Antibody Fv design against a bacterial mRNA interferase

The binder covers two neighboring surfaces of this bacterial mRNA interferase: a histidine-bearing loop that runs into a short strand, and a helix lined with glutamates and a tryptophan.

Target sequence: MVIQRGDVFWAELALATGSAPAGRRPVVVIQRDAINQSRFNSVVVVPLTSQIQHAHVSGNVLLHKNEANLPRPSVARATHVMVVDKSDLREKIGTLTRERLEEIVEAVCWVIGRGTITLPHELDTNEPWE

Starting Fv: VH: QVQLQESGPGLVKPSETLSLTCTVSGFSISGYPLHWVRQAPGKGLEWLGVIITEENTFYNTPFTSRLTISVDTSKNQFSLKLSSVTAADTAVYYCARYYFQALSHWGQGTLVTVSS VL: EIVLTQSPDFQSVTPKEKVTITCRASQSVELALHWYQQKPDQSPKLLIKHVYTLASGIPSRFSGSGSGTDFTLTINSLEAEDAATYYCQQDYTPPWTFGQGTKLEIK

Structure prediction before any mutation:
């Protein structure tokens, strides 16, 4: 089974994940392909929900019906970014466009605090001279 | 190139319905939450509401009984209808797209004047 | 409903000065706070999203800080083209709300 960044899979989620829902749901692979192709058994994913009423709030990205072959409108919930085993990924549903994947990744970065800090570059754009 | 453009009558009589259309290009409206925002002359920005899908709309509290936001996917357009208007509804009306976690793209705005 | 209160309402400033605009939320919006610039007769333009992140194409003289209820937009070494009205906006909880605006004029 080939796993690539931006792929959408049906996943079987373990019951022991606390408040995370158990059972079958679509997930988006956001992990770098260098890691996907490695011997690591884990994959970083964002789960989807069909509960779309909150698609317009921070941390959510709306995906339309048939986007990446999704059978219904769905929301990627960046607040629920998680690690799954590669063996938990079942059949591939489709693949997101780069633009849509980037939206989800940015939402995850916001959730985890990345993007709240602009690290200094050598060009002095972030620090004024006295 | 992403563009949003508001259109509709610039003059509406009191008690009638204000009706505006936002025509978009460069993206499919079905993939993004779409907003209406207005600005009375000399005043600040006021959020009116959002459409997520044909069945999922949310309106700002003062407008819940008067406002309808709808989408026509075949024309790549979404619309605003505001009923029972008064002079207080005179404003520039903007449509906007929620993109990359913010209102990143805005129309040019269209002035609607409510007057006899 | 979350009320955003900006300060000051109006400020007249000299080019190259540092300018600070504040936004205070009536309850926590965590990091779901954005800043927009609106020049006369133009649409609003996204400057900063999620408190700190500059939108594409925005000069590095703009920066944001804060969290929760207290937020600041800073313009380091103001330029003449920065004359505009600035709005904070939250999308933490519907309804979305904007601050009342801060108008900057350049001497």
């Amino acid at each position: 089974m080939v796993i690539q960044r931006g792929d959408v899979f049906w996943a079987e989620l373990a019951l022991a994940t606390g408040s995370a829902p158990a059972g079958r749901r679509p997930v988006v692979v956001i992990q770098r392909d260098a890691i996907n192709q490695s011997r690591f058994n884990s994959v970083v994913v964002v789960p989807l929900t069909s509960q779309i009423q909150h698609a317009h709030v921070s941390g959510n990205v709306l995906l339309h019906k048939n986007e990446a072959n999704l059978p219904r409108p769905s929301v990627a919930r960046a607040t629920h970014v998680m690690v799954v085993d590669k063996s938990d990924l079942r059949e591939k549903i489709g693949t997101l466009t780069r633009e849509r994947l980037e939206e989800i990744v940015e939402a995850v970065c916001w959730v985890i605090g990345r993007g709240t800090i602009t690290l200094p570059h050598e060009l002095d754009t972030n620090e004024p001279w006295e | 190139q992403v563009q949003l453009q508001e259109s509709g009558p610039g003059l509406v009589k009191p008690s009638e319905t204000l009706s505006l259309t936002c025509t978009v290009s460069g993206f499919s409206i079905s993939g993004y939450p779409l907003h209406w925002v207005r600005q009375a002359p000399g005043k600040g920005l006021e959020w009116l509401g959002v459409i997520i899908t044909e069945e999922n709309t949310f309106y700002n509290t003062p407008f819940t009984s008067r406002l309808t936001i709808s989408v026509d996917t075949s024309k790549n357009q979404f619309s605003l209808k505001l009923s029972s208007v008064t002079a207080a509804d005179t404003a520039v009306y903007y449509c906007a797209r929620y993109y990359f976690q913010a209102l990143s793209h805005w129309g040019q705005g269209t002035l609607v004047t409510v007057s006899s | 409903e979350i009320v955003l209160t900006q300060s000051p309402d109006f400020q007249s400033v000299t080019p190259k000065e540092k300018v600070t605009i504040t936004c205070r939320a009536s309850q926590s919006v965590e990091l779901a706070l954005h800043w927009y610039q609106q020049k006369p007769d133009q649409s609003p333009k996204l400057l900063i999203k999620h408190v700190y992140t500059l939108a594409s194409g925005i000069p590095s003289r703009f920066s944001g800080s804060g969290s929760g209820t207290d937020f600041t937009l800073t313009i380091n070494s103001l330029e003449a083209e920065d004359a505009a009205t600035y709005y904070c906006q939250q999308d933490y909880t519907p309804p979305w709300t904007f601050g009342q605006g801060t108008k900057l004029e350049i001497k």

All structures and binding outcomes here are computed, and none is measured. Binder residues carry H: for the heavy chain or L: for the light, and target residues have no prefix. Numbering runs sequentially along each chain. Each variant is made from, and compared with, the best design so far, called the reference.

With L:p.Asp91Pro in CDR-L3, predicted binding improves greatly, and this variant becomes the reference. The aspartate's hydrogen bond to Ser58 gives way to one between the two backbones. Proline may hold the loop in a suitable shape while sparing the cost of burying a charge. Nearby, H:His35 meets His56 and L:Ala32 meets Trp110, while H:Ile52 and H:Phe58 leave His56.

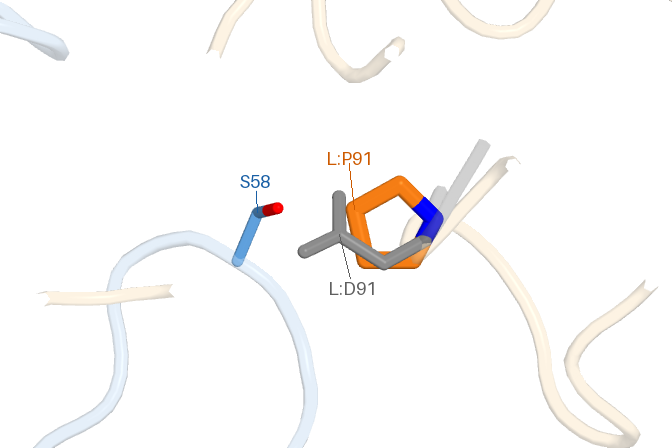
L:p.Asp91Pro beside Ser58, with the old side chain gray, the new one orange and the target blue. Dashes in these pictures mark polar contacts in a single prediction; a bond that most other predictions lack is treated as absent in the text.

The H:p.Phe100Arg variant is predicted to bind the target worse. In CDR-H3, phenylalanine lies across Glu102, Glu103 and Glu106, and its backbone hydrogen-bonds to Glu103. Arginine keeps only Glu106, with which it forms a salt bridge. Acidic as this helix is, a charge pair apparently cannot replace a ring resting on the glutamates' carbon stems.

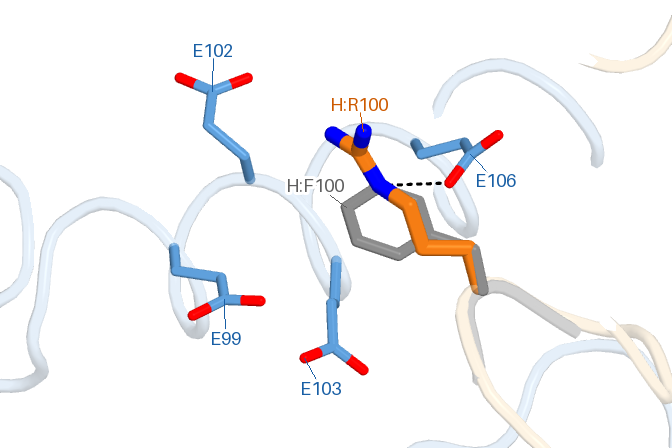
H:p.Phe100Arg with Glu99, Glu102, Glu103 and Glu106.

If the reference is edited by H:p.Gly31Gln, it is expected to bind about as strongly, so the swap is left out. This CDR-H1 position trades a backbone hydrogen bond to Arg100 for packing against His64, seemingly an even exchange.

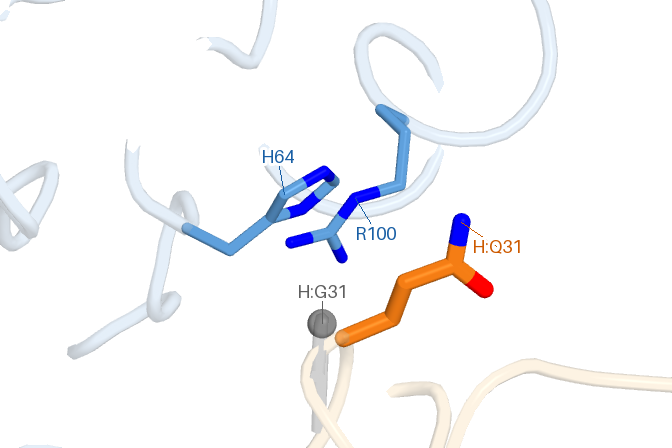
H:p.Gly31Gln with His64 and Arg100.

With H:p.Tyr32Trp, H:p.Pro33Gly, H:p.Asn56Leu and L:p.Tyr92His together, modelled binding weakens. In CDR-H1, glycine gives up proline's packing against His56 and Leu62, and the tryptophan only grazes His64. H:Leu56 still meets Ile52, and L:His92 stays marginal, but other CDR-H2 residues lose contacts with the target loop. A looser fit there may outweigh new hydrogen bonds to His56 and Trp110, though no single swap can be blamed.

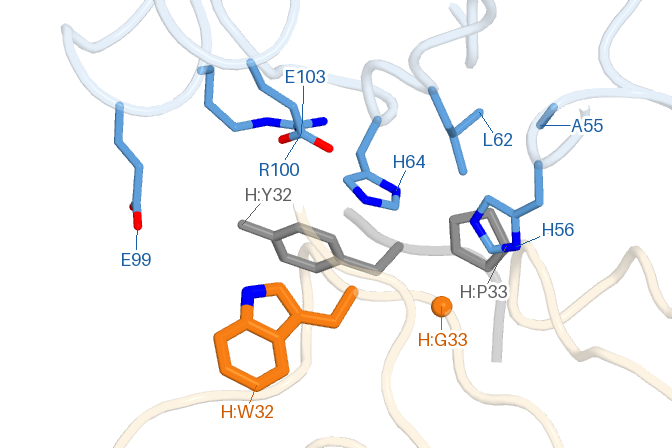
H:p.Pro33Gly and H:p.Tyr32Trp with target residues including His56, Leu62, His64 and Arg100.

The variant combining H:p.Phe100Leu and L:p.Tyr92Val is predicted to bind far worse. It removes the CDR-H3 ring that covers the helix and a CDR-L3 ring that only brushes Val57. The resulting complex cannot be placed reliably, so there are no new contacts to explain the loss.

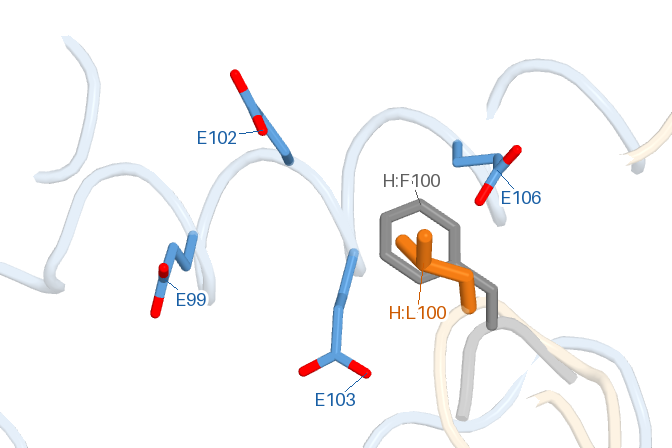
H:p.Phe100Leu with Glu99, Glu102, Glu103 and Glu106.

If the reference takes H:p.Asn56Thr and L:p.Leu31Gly, it is expected to bind more strongly, and both swaps are carried forward. In CDR-H2, the branched threonine keeps the contact with Ile52 and adds Gln53, while H:Phe58 returns to His56. In CDR-L1, leucine's packing against Trp110 becomes a backbone hydrogen bond, perhaps because glycine allows a closer approach. Either swap, or both, could supply the gain.

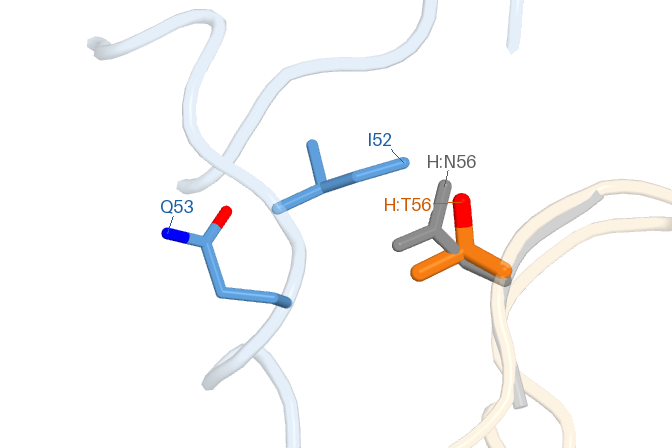
H:p.Asn56Thr with Ile52 and Gln53.

With H:p.Ser30Glu, H:p.Phe58Leu, L:p.Pro94Ser and L:p.Pro95Leu, computed binding improves, and all four enter the reference. H:Glu30 rests against His64, which serine hardly reached. In CDR-L3, L:Ser94 exchanges proline's packing against Val57 for a backbone hydrogen bond to His56; unlike proline, serine has a backbone NH to offer. H:Leu58 largely withdraws from His54 and His56, and L:Leu95, like its predecessor, makes no lasting contact. Elsewhere, H:Pro33 settles against Ala55 and His56, and H:Tyr98 bonds to the Asn60 backbone. The group seems to seat the target loop better.

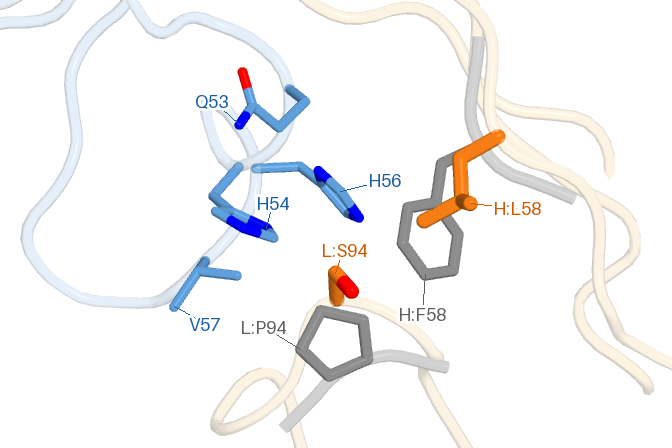
L:p.Pro94Ser and H:p.Phe58Leu with Gln53, His54, His56 and Val57.

The H:p.Leu58Val variant is predicted to bind about as well, leaving the reference unchanged. Valine sits against His56 where leucine only skims it, but this added CDR-H2 contact brings no evident benefit.

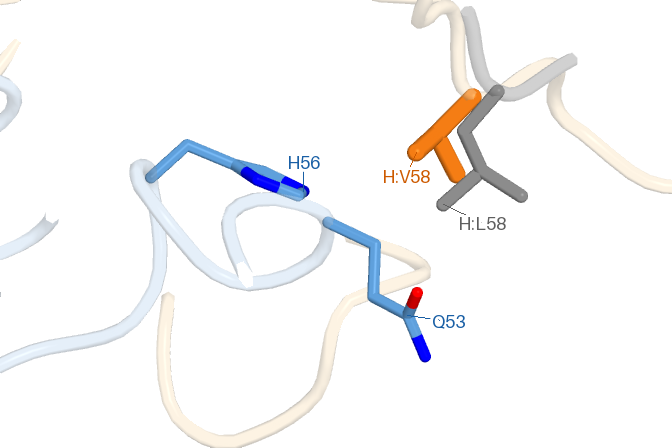
H:p.Leu58Val with Gln53 and His56.

If the reference is edited by H:p.Pro33Trp and L:p.Tyr92Val, it is expected to bind much less strongly. Tryptophan retains Ala55 and Leu62 but loses His56, and the valine makes only glancing contacts. H:Val50 also leaves His56, H:Thr53 leaves Ile52, and H:Tyr98 bonds to the backbone of His56 in place of Asn60. The bulky ring may wedge the surfaces apart, although the light-chain swap could contribute too.

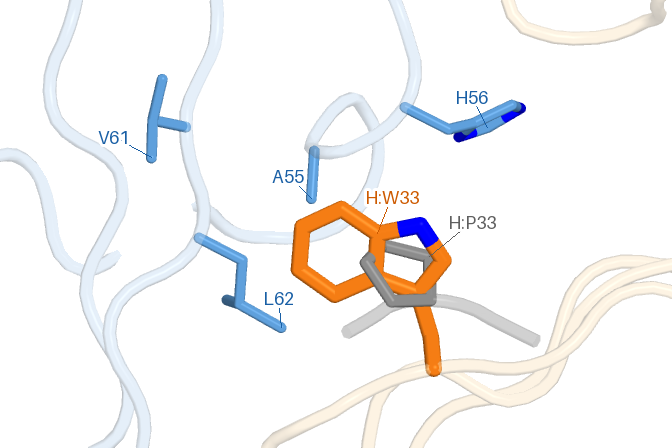
H:p.Pro33Trp with Ala55, His56, Val61 and Leu62.

With L:p.Ser94Asp, predicted binding holds steady, and serine stays. Aspartate preserves the backbone bond to His56, adds a hydrogen bond to His54 and lies against both histidines. The cost of stripping water from its charge may cancel these gains.

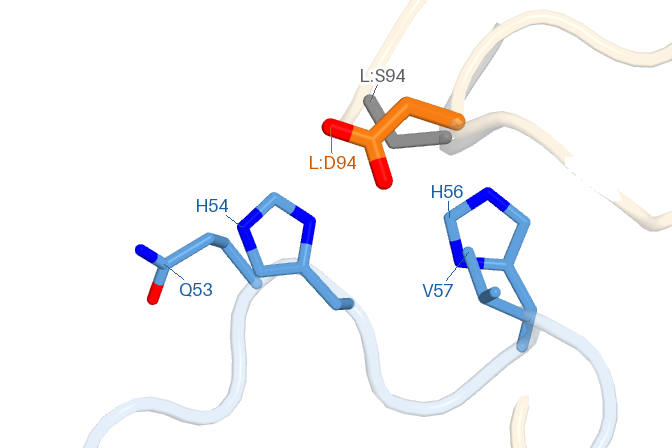
L:p.Ser94Asp with Gln53, His54, His56 and Val57.

The variant carrying H:p.Pro33Ala, H:p.Tyr98His, H:p.Tyr99Leu and H:p.Phe100Leu binds far worse in the model. In CDR-H3, H:His98 still touches His56 but lacks tyrosine's bonds to the Val57 and Asn60 backbone. H:Leu99 loses the bond to Glu99, and H:Leu100 loses Glu102 and the backbone bond to Glu103. H:Ala33 scarcely reaches Leu62. Smaller side chains appear to loosen both surfaces at once, with each swap's share unknown.

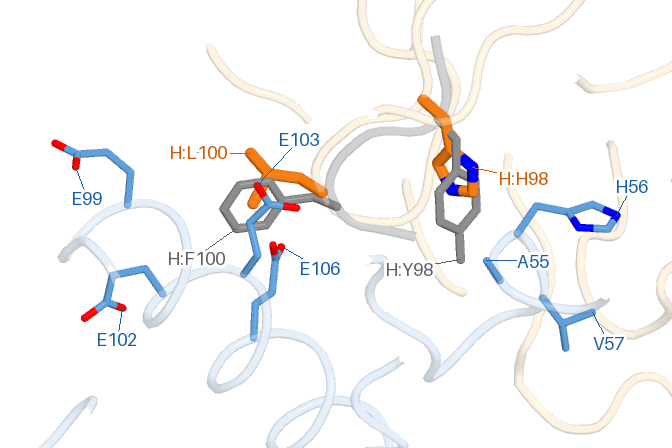
H:p.Phe100Leu and H:p.Tyr98His with target residues including His56, Val57, Glu103 and Glu106.

If the reference takes H:p.Tyr32Arg, H:p.Leu58Val, H:p.Tyr99Phe and L:p.Pro91Ala, it is expected to bind less strongly. Arginine forms salt bridges with Glu99 and Glu103, but brings its positive charge close to Arg100, against which tyrosine had packed. H:Phe99 lacks the hydroxyl that bonded to Glu99. H:Val58 touches His56 and L:Ala91 keeps the backbone bond to Ser58, while H:Pro33 and H:Tyr98 lose some loop contacts. Repulsion and lost hydrogen bonds are plausible causes, neither tested alone.

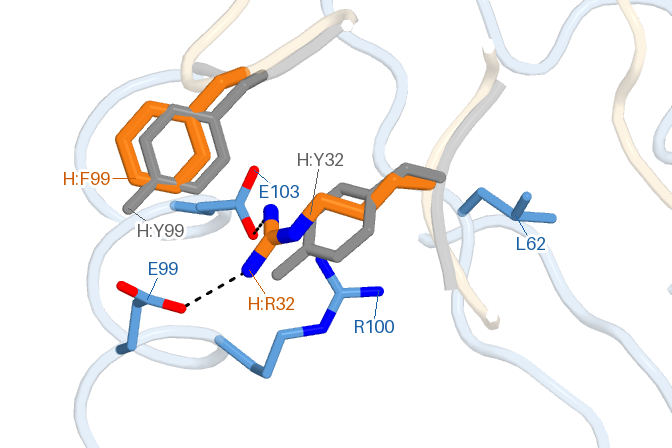
H:p.Tyr32Arg and H:p.Tyr99Phe with Leu62, Glu99, Arg100 and Glu103.

With H:p.Phe100Leu alone, modelled binding weakens. Leucine still meets Glu103 and Glu106 but gives up Glu102 and the backbone bond to Glu103. H:Tyr32 picks up Glu103, while H:Tyr98 loses its bond to Asn60. Hydrophobicity without the broad ring seems insufficient. The drop is smaller than when L:p.Tyr92Val accompanied this swap, hinting that L:Tyr92 matters despite its faint contact, though the reference has since changed.

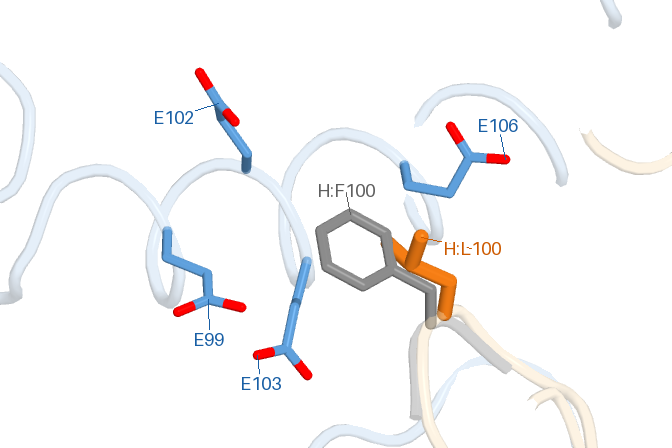
H:p.Phe100Leu beside Glu99, Glu102, Glu103 and Glu106.

The H:p.Thr57Ala variant is predicted to bind about as well and is not adopted. Neither residue makes a lasting target contact from this CDR-H2 position, which fits the lack of change.

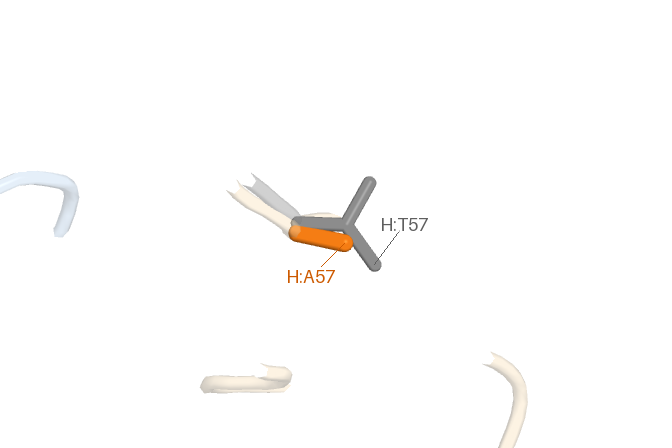
H:p.Thr57Ala, with no target residue near enough to draw.

The best design is the standing reference, which carries H:p.Ser30Glu, H:p.Asn56Thr, H:p.Phe58Leu, L:p.Leu31Gly, L:p.Asp91Pro, L:p.Pro94Ser and L:p.Pro95Leu. It is predicted to bind far better than the starting Fv, through a confidently modelled interface.

Final Fv: VH: QVQLQESGPGLVKPSETLSLTCTVSGFSIEGYPLHWVRQAPGKGLEWLGVIITEETTLYNTPFTSRLTISVDTSKNQFSLKLSSVTAADTAVYYCARYYFQALSHWGQGTLVTVSS VL: EIVLTQSPDFQSVTPKEKVTITCRASQSVEGALHWYQQKPDQSPKLLIKHVYTLASGIPSRFSGSGSGTDFTLTINSLEAEDAATYYCQQPYTSLWTFGQGTKLEIK

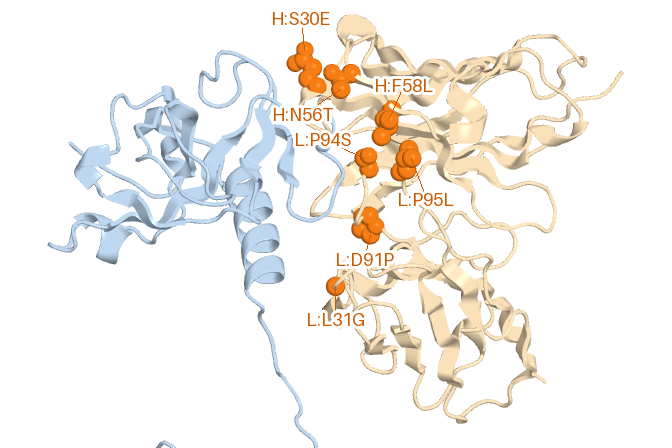
The whole final complex, with the target pale blue, the binder pale orange and the side chains that differ from the start as orange spheres.

Along the target loop, the predictions favor compact side chains and hydrogen bonds involving the backbone. H:Pro33, H:His35, H:Val50, H:Tyr98 and L:Trp96 surround His56, while H:Ile52, H:Thr53 and H:Thr56 cover target Ile52. H:Tyr98 and H:Gln101 supply polar groups long enough to reach the target's main chain. Proline in place of L:Asp91, facing Ser58, is the only gain traced to a single swap. At L:94, serine and aspartate serve about equally.

On the helix, the predictions favor aromatic residues: H:Phe100 across the glutamates, H:Tyr99 bonded to Glu99 and H:Tyr32 against Arg100, with the firmest evidence for the phenylalanine. L:Lys49 pairs with Glu106 and L:His50 meets Trp110, though neither is varied. H:57 and H:58 tolerate the smaller residues tried. The predictions argue against arginine or leucine at H:100 and, on the weaker evidence of combined swaps, against resizing H:Pro33, placing a positive charge beside Arg100, or replacing the tyrosines at H:98, H:99 and L:92.